Researcher: The target is anthranilate phosphoribosyltransferase from Deinococcus, an enzyme of tryptophan biosynthesis. Its sequence, possibly a single domain, is: MTRTVPTPTDLLRSALLGQRLTQTESERLFTAMIAGEFTEGQMAGLLIAMKTRGETAEELAGAALAYRAACLPFPEQPRPIADSVGTGGDMAGTINISTAAALVASSLGVPVAKHGNRSVSSRTGSADLAEALGIPTRLSTAEAARQLAEHDFCYIFATQYHPAVGRIMPLRRALAVPTLLNFLGPLLNPARPTRQLLGVARAEVAPLLAQTLAHLGATRALVVHGSGLDEIALHGPTQVYEVFEDDRIEHYTLTPADLGLQDRPLSALVGGEAHENARMIREVLEGRGAEAHREAIAAATGALLYLMGAGTIRRGVEQAMEHLLSGRAAEHVERLKTSVQTEADA

The starting binder, a 91-residue minibinder, is: MSDDDDFDDFDDEFEKEKKELRKEFIELMQEAAKSSETVSEMVERAFYDIQDLIWEAEEGGFSEEEQKKVFKKVRKIMRKIRKYFKESKKS

Predicted complex (target, then binder):
């Protein structure tokens, strides 16, 4: 028996009364919210009602689809694109492992569209690091797509592409608690990667985000939590939720030994400001630098290589370690710097 | 992953104080990286304790006064480790 299609107001009322929404209902509700159909009070009520009863993966996926549809477009990619991204918030202040891993994977022929932002508080966000390395973060969409096609890397600055996220920021500040919106950033890459390494700072969030990625139709993903970090850890075990192309999810634990790596103390991964992080990462890319830094970057790079078909995560890590020790990743970063300069001169 | 990206930015008092505590903890970790295995182990245990305290305050509906007590407790943990570090250097 079919029913009349509920209006966005009907869906809002249902959600405010504690009902769970399907993915399609959530998408329709958030599309209406983005279009300005609700007052601030209605939007606040919705976000808090969903938070207090517990957001579902279908609801997150619907919200992500609505915000993806509202982003500025990025050219459709003819091949699988990778990204490494994290939720942040782990308090650790480690070096910029995921950005470094994106660059290293790119130097091995993995096309990476790195979705990121800056950090207001620490100034060690992915944008801050990329700029310190001389990599542009504010290319036009056409320039970014060309760099990706020609050099297997581009940086996608989140605020350039997501005006709808920007419009809701005052409400998010007023709420003063995390809501469903806090999970969206890592899900909103305009390049629509089908190979994703996604770190989470809280272990209990990992299965939710893995299920959300499965609903969104991500081709392959690893959602990871490394002993308090939103990355693969060297100081303890890493929880992994692997999303497969058929939407299966497998949960397992990795240790550094499983990856052929040494246990390293958390303090060995601490970073500094962007300039210091860039120096340390550049040394690793040149085949030098601290072993803990190399191993952490190799773990994340190896995960990306695995997602692209490297056999096992351990095999990907072995390939990343060999490549890093060769110093050839540094040559790749130099090519990325000069490709932009050539276009600017034209 | 470990990038410190802010896909959103809060400007309330809790988030401001959390950011300051983070800076203080990073300084402590930098000192531990140049120190003994014992200090490194103390800092790693503190990392888990600090995360638990912050998450509890963030999700537990803590009043502004209760949040201040949590921040004070976090700083006390860090001060104990710094005190041990200073005392071990005198040996």
């Amino acid at each position: 028996m079919t029913r009349t299609v509920p209006t966005p107001t009907d869906l809002l009322r249902s959600a405010l009364l504690g009902q769970r929404l399907t993915q399609t209902e959530s998408e329709r509700l958030f599309t209406a919210m983005i279009a300005g159909e609700f007052t601030e009070g209605q939007m606040a009520g919705l976000l808090i009602a969903m938070k207090t009863r517990g957001e579902t993966a279908e609801e997150l996926a619907g919200a992500a689809l609505a915000y993806r549809a509202a982003c500025l477009p990025f050219p459709e990619q003819p091949r699988p694109i990778a990204d490494s991204v994290g939720t942040g918030g782990d308090m650790a202040g480690t070096i910029n492992i995921s950005t470094a891993a994106a660059l290293v994977a790119s130097s091995l022929g993995v096309p990476v569209a790195k979705h990121g932002n800056r950090s207001v508080s620490s100034r060690t966000g992915s944008a801050d690091l990329a700029e310190a390395l001389g990599i542009p973060t504010r290319l036009s969409t056409a320039e970014a797509a060309r760099q990706l096609a020609e050099h297997d890397f581009c940086y996608i600055f989140a605020t350039q592409y997501h005006p709808a996220v920007g419009r809701i920021m005052p409400l998010r500040r007023a709420l003063a608690v995390p809501t469903l919106l806090n999970f969206l950033g890592p899900l909103l890459n305009p390049a629509r990667p089908t190979r994703q390494l996604l770190g989470v700072a809280r272990a209990e969030v990992a299965p939710l985000l893995a299920q959300t990625l499965a609903h969104l139709g991500a081709t392959r993903a690893l959602v990871v939590h490394g002993s308090g970090l939103d990355e693969i850890a060297l100081h303890g075990p890493t929880q992994v939720y692997e999303v497969f192309e058929d939407d299966r999810i497998e949960h397992y634990t990795l240790t550094p030994a499983d990856l052929g790596l040494q246990d390293r103390p958390l303090s060995a991964l601490v970073g500094g400001e962007a300039h210091e992080n860039a120096r340390m990462i550049r040394e690793v890319l040149e085949g030098r630098g601290a072993e803990a830094h190399r191993e952490a970057i190799a773990a994340a790079t190896g995960a990306l290589l695995y997602l692209m078909g490297a056999g096992t995560i351990r095999r990907g890590v072995e390939q990343a370690m060999e490549h890093l020790l060769s110093g050839r990743a540094a040559e790749h970063v130099e090519r990325l710097k000069t490709s932009v300069q050539t276009e600017a001169d034209a | 992953m470990s990038d410190d990206d802010d896909f959103d930015d809060f400007d309330d008092e809790f988030e401001k104080e959390k950011k300051e505590l983070r800076k203080e903890f990073i300084e402590l970790m930098q000192e531990a990286a140049k120190s003994s295995e014992t200090v490194s182990e103390m800092v790693e245990r503190a990392f888990y304790d600090i995360q638990d305290l912050i998450w509890e305050a963030e999700e537990g509906g803590f009043s502004e006064e209760e949040q201040k007590k949590v921040f004070k407790k976090v700083r006390k943990i860090m001060r104990k480790i710094r005190k041990y570090f200073k005392e071990s250097k005198k040996s």

What is the site like?

Modeller: The binder's acidic N-terminal loop lies among the target's Lys114, Asn117, Ser126 and Arg172, while binder helices 1 and 2 cover target loops around Met91, Gly228 and Val270. All structures and outcomes here are model predictions, untested by experiment.

Researcher: What happens with glutamate in place of the binder's Asp5, plus tryptophan in place of Lys19 on helix 1?

Modeller: The pair is predicted to be very harmful. Asp5 hydrogen-bonds to the target's Asn117 and Ser126, and Lys19 rests against its Ser121. The variant cannot be placed reliably, and neither mutation can be blamed alone.

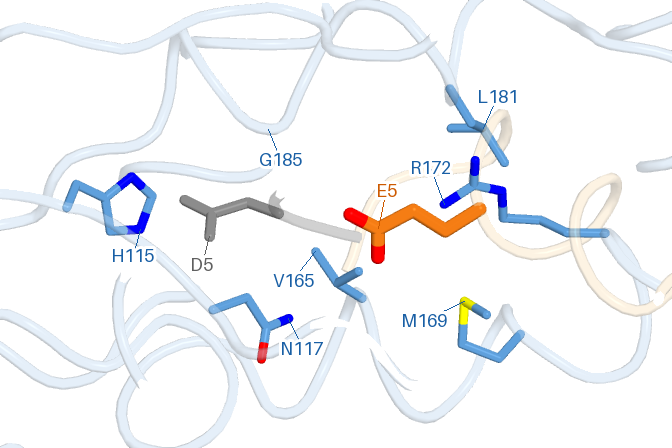
Glutamate in place of Asp5, overlaid on the earlier pose near target Asn117 and Arg172, with the old side chain gray, the new orange and target residues blue. Here and below, any dashes link polar atoms that lie close in one sampled model; the description keeps to bonds found in a majority of the models.

Researcher: And valine in place of Ser2, in the loop?

Modeller: That is predicted to destabilize the complex. Serine hydrogen-bonds to the target's Glu231 and, through its own backbone, Asp230. Valine moves to Gly185 and Pro186 as the pose shifts, perhaps because it lacks a polar group to hold the acidic patch.

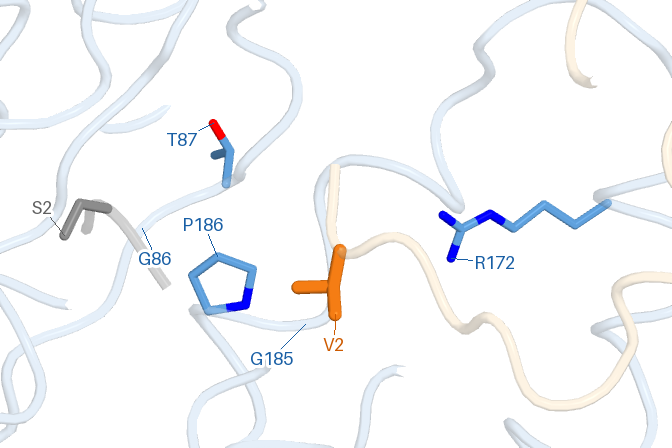
Valine in place of Ser2 near target Gly185 and Pro186, with the old binder overlaid on the new pose.

Researcher: What about leucine in place of Asp4?

Modeller: It is predicted to be harmful. Aspartate sits against the target's Ser119 and hydrogen-bonds to Ser122. Leucine finds no lasting partner and the binder shifts, suggesting that these serines favor a polar neighbor.

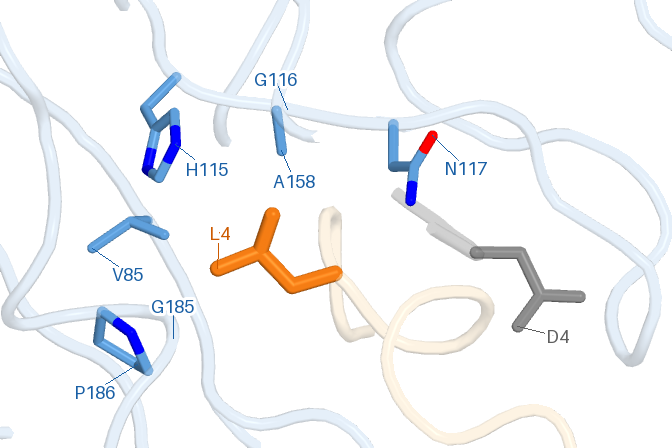
Leucine in place of Asp4 near target His115 and Asn117, with the old binder overlaid on the new pose.

Researcher: Further along the loop, what does asparagine in place of Asp12 do?

Modeller: It is predicted to be helpful, and this variant becomes the incumbent, the best design so far. Aspartate grazes the target's Ala176, while asparagine grazes Arg173 too. Such faint contacts do not explain the gain.

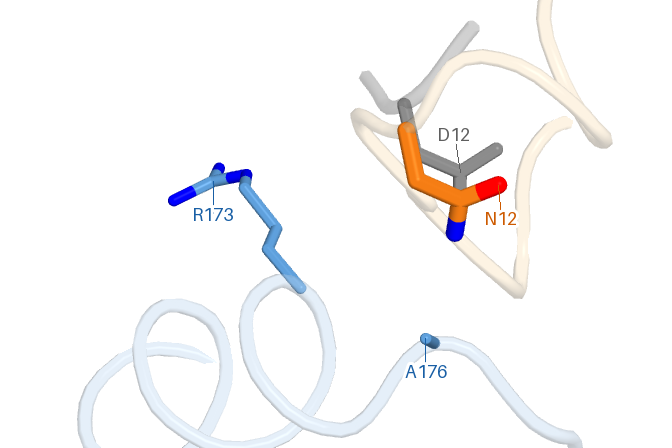
Asparagine in place of Asp12, beside target Arg173 and Ala176.

Researcher: How does tryptophan in place of Asp5 compare with that incumbent?

Modeller: The mutation is predicted to be harmless, but brings no gain and is not kept. The hydrogen bonds to the target's Asn117 and Ser126 give way to ring contacts with His115, Ala158, Gly185 and Pro186. Burying the ring may offset the lost bonds.

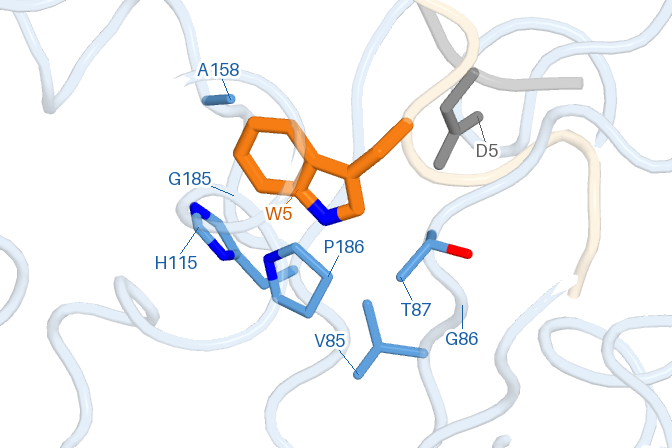
Tryptophan in place of Asp5, among target His115, Ala158, Gly185 and Pro186.

Researcher: And tryptophan in place of Ala32, on helix 1?

Modeller: This is predicted to destabilize the complex severely. Alanine just brushes the target's Ser267, whereas tryptophan brushes Gly228 in a different pose. The original arrangement probably has no room for the ring.

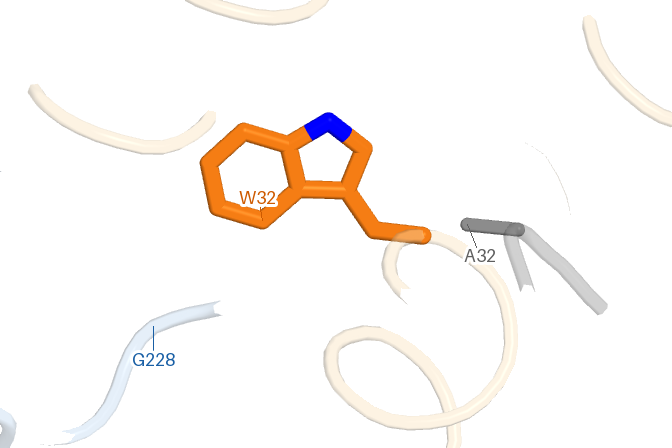
Tryptophan in place of Ala32 near target Gly228, with the old binder overlaid on the new pose.

Researcher: On helix 2, what about alanine in place of Glu58?

Modeller: It is predicted to be harmless, and the incumbent stays. Glutamate leans on the target's Pro178 and forms a salt bridge with Arg202, while alanine keeps neither contact. That charge pair appears dispensable, possibly because the binder's Glu59 also reaches Arg202.

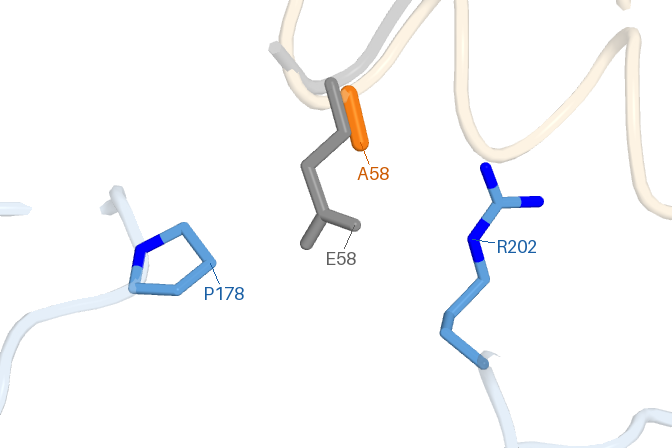
Alanine in place of Glu58, with target Pro178 and Arg202.

Researcher: What does tyrosine in place of Asp5 give?

Modeller: Stability is predicted to be about unchanged, so it is not adopted. The pose shifts, and the ring meets the target's His115 and Gly185 instead of bonding to Asn117 and Ser126. As with tryptophan, aromatic contact seems a fair exchange.

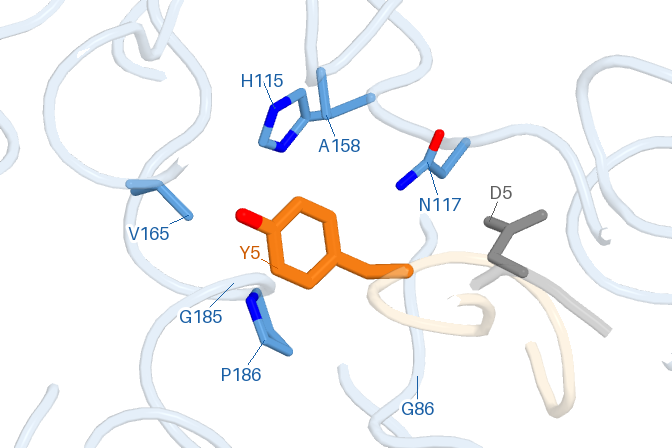
Tyrosine in place of Asp5 near target His115 and Gly185, with the old binder overlaid on the new pose.

Researcher: And phenylalanine in place of Asp6?

Modeller: This is predicted to be harmless, and again the incumbent stays. Asp6 hydrogen-bonds to the backbone of the target's Arg118 and Val120. Phenylalanine instead occupies the pocket formed by Val85, His115, Gly116, Ala158 and Gly185. New polar contacts, including a salt bridge from binder Asp4 to target Lys114, may help compensate.

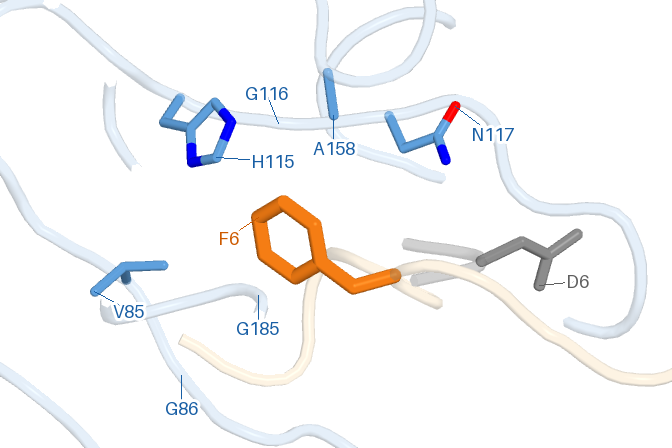
Phenylalanine in place of Asp6, among target Val85, His115, Ala158 and Gly185.

Researcher: What about tyrosine in place of Phe47, on helix 2?

Modeller: It is predicted to be strongly harmful. Phenylalanine nestles among the target's Ala92, Gly228, Leu229 and Leu266. Tyrosine keeps these, adds Met91 and hydrogen-bonds to the Gly228 backbone, so the contacts alone do not explain the loss. Burying a hydroxyl in this greasy spot may cost more than the bond repays.

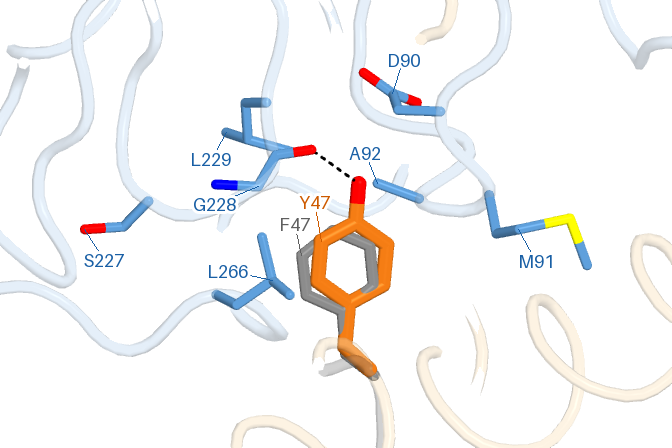
Tyrosine in place of Phe47, among target Ala92, Gly228, Leu229 and Leu266.

Researcher: How does histidine in place of Ser2 fare?

Modeller: It is predicted to be harmless, though not enough of a gain to keep. Like serine, it hydrogen-bonds to the target's Glu231 and uses its backbone to bond to Asp230. Set beside valine, this suggests that polarity matters more here than size.

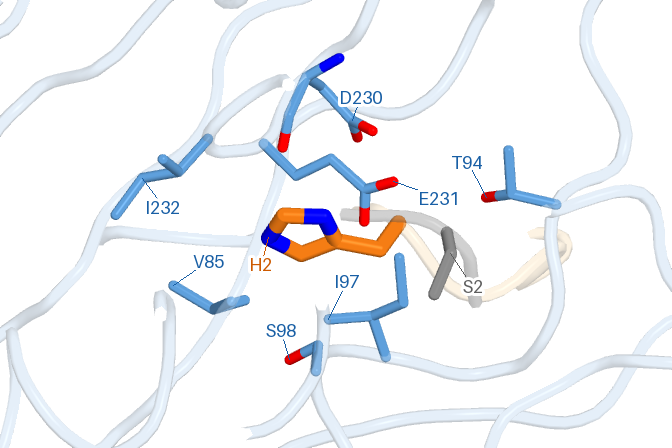
Histidine in place of Ser2, beside target Ser98, Asp230 and Glu231.

Researcher: What about isoleucine in place of Phe10 in the loop, with valine in place of Ile26 on helix 1?

Modeller: Together they are predicted to stabilize the complex, and both enter the incumbent. Phe10 skims the target's Arg172 and Asn182, whereas isoleucine has no persistent contact. Ile26 rests on the target's Gly93, whereas valine only skims it, along with Ala92, Val270 and Gly271. These lighter contacts give no clear reason, and the credit cannot be divided.

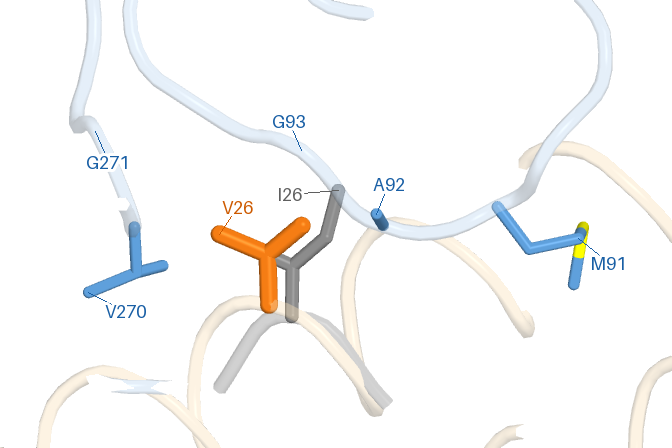
Valine in place of Ile26, near target Ala92, Gly93, Val270 and Gly271.

Researcher: And leucine in place of Ser2, with phenylalanine in place of Lys18 on helix 1?

Modeller: The combination is predicted to destabilize the complex greatly. Ser2 lies against the target's Glu231 and Lys18 against its Met91, but the variant has no trustworthy pose. A nonpolar residue at position 2 echoes the valine result, though either mutation could be responsible.

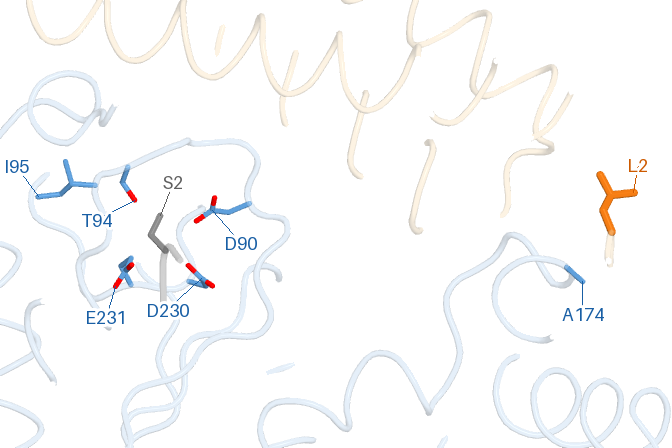
Leucine in place of Ser2, overlaid on the earlier pose near target Asp230 and Glu231.

Researcher: What does glutamine in place of Ser40, on helix 2, do?

Modeller: It is predicted to be helpful and joins the incumbent. Serine's hydrogen bond to the target's Ser267 is traded for contact with Pro265. The longer side chain may gain by covering the proline's nonpolar ring.

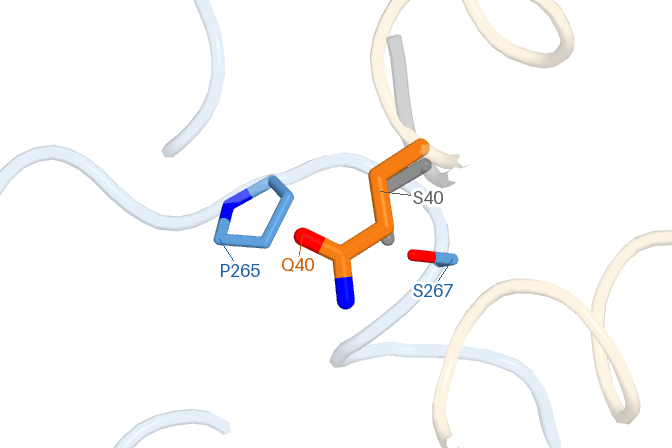
Glutamine in place of Ser40, with target Pro265 and Ser267.

Researcher: A turn further on, what about serine in place of Glu44?

Modeller: That is predicted to be very harmful. Glutamate lies along the target's His235 and Leu266 and hydrogen-bonds to the Leu266 backbone. Serine keeps only the bond, so reach probably matters. The binder's Ser2 and Asp3 also lose contacts.

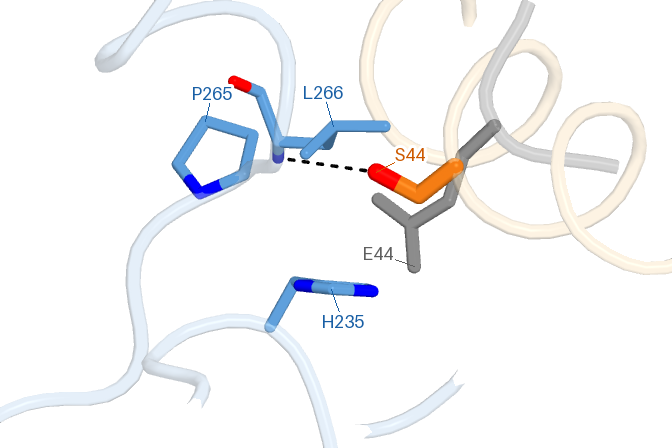
Serine in place of Glu44, with target His235, Pro265 and Leu266.

Researcher: And serine in place of Phe7, in the loop?

Modeller: The complex is predicted to be destabilized. Phe7 fills the target pocket around Val85, His115, Ala158 and Gly185, while serine holds on to nothing. The binder's Asp4 also loses its hydrogen bonds, so the ring may anchor the surrounding loop.

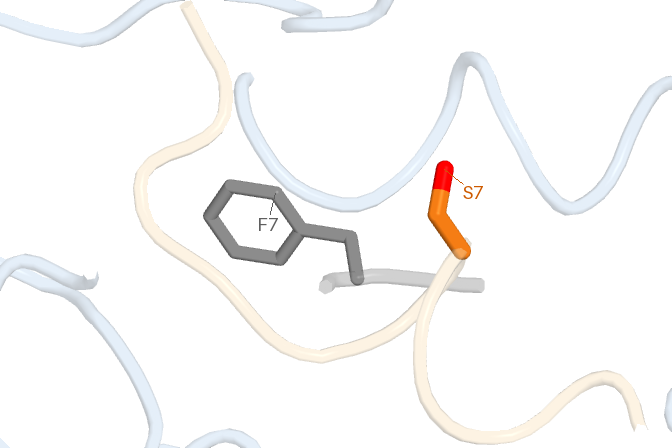
Serine in place of Phe7, with the old binder overlaid on the new pose and no target residue near enough to draw.

Researcher: What about histidine in place of Glu44?

Modeller: It is predicted to be harmful, though less so than serine. Histidine still meets the target's His235 but gives up Leu266, and the binder's Tyr48 loses its hydrogen bond to His235. Glutamate seems to suit this spot by spanning both target residues.

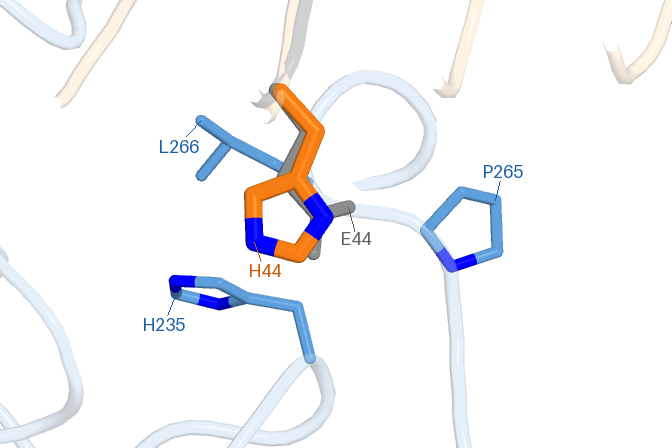
Histidine in place of Glu44, with target His235, Pro265 and Leu266.

Researcher: Which design is best overall?

Modeller: The one with isoleucine in place of Phe10, asparagine in place of Asp12, valine in place of Ile26 and glutamine in place of Ser40. It is predicted to form a far more stable complex than the start, with a confidently modelled interface. Its sequence is: MSDDDDFDDIDNEFEKEKKELRKEFVELMQEAAKSSETVQEMVERAFYDIQDLIWEAEEGGFSEEEQKKVFKKVRKIMRKIRKYFKESKKS

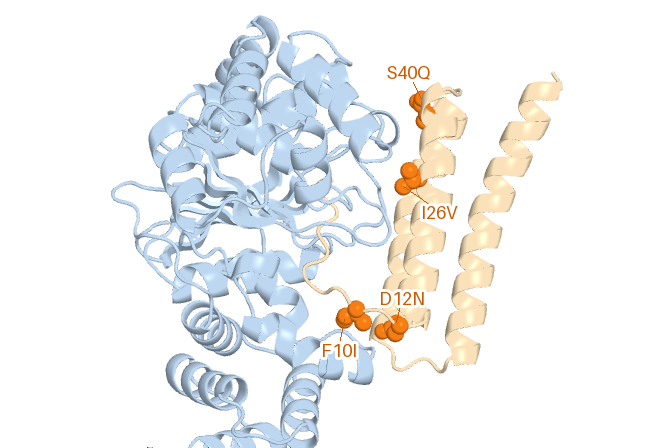
The final complex, with the target pale blue, the binder pale orange and the changed side chains as orange spheres.

Researcher: So what does this target want from a binder?

Modeller: In the binder's loop, the predictions favor a hydrogen-bonding residue at position 2, aspartate at 4 and phenylalanine at 7. Asp3 and Asp8 pair with the target's Lys114 and Arg172, though neither is varied. Positions 5 and 6 tolerate aromatics without gain.

On the binder's helices, the predictions favor a small residue at 32, glutamine at 40, glutamate at 44 and phenylalanine at 47, while the charge at 58 is optional. They also favor Asn12 and the Ile10–Val26 pair, for unclear reasons. They argue against aliphatic side chains at 2 and 4, emptying the pocket at 7, bulk at 32, serine or histidine at 44, and a hydroxyl on the ring at 47.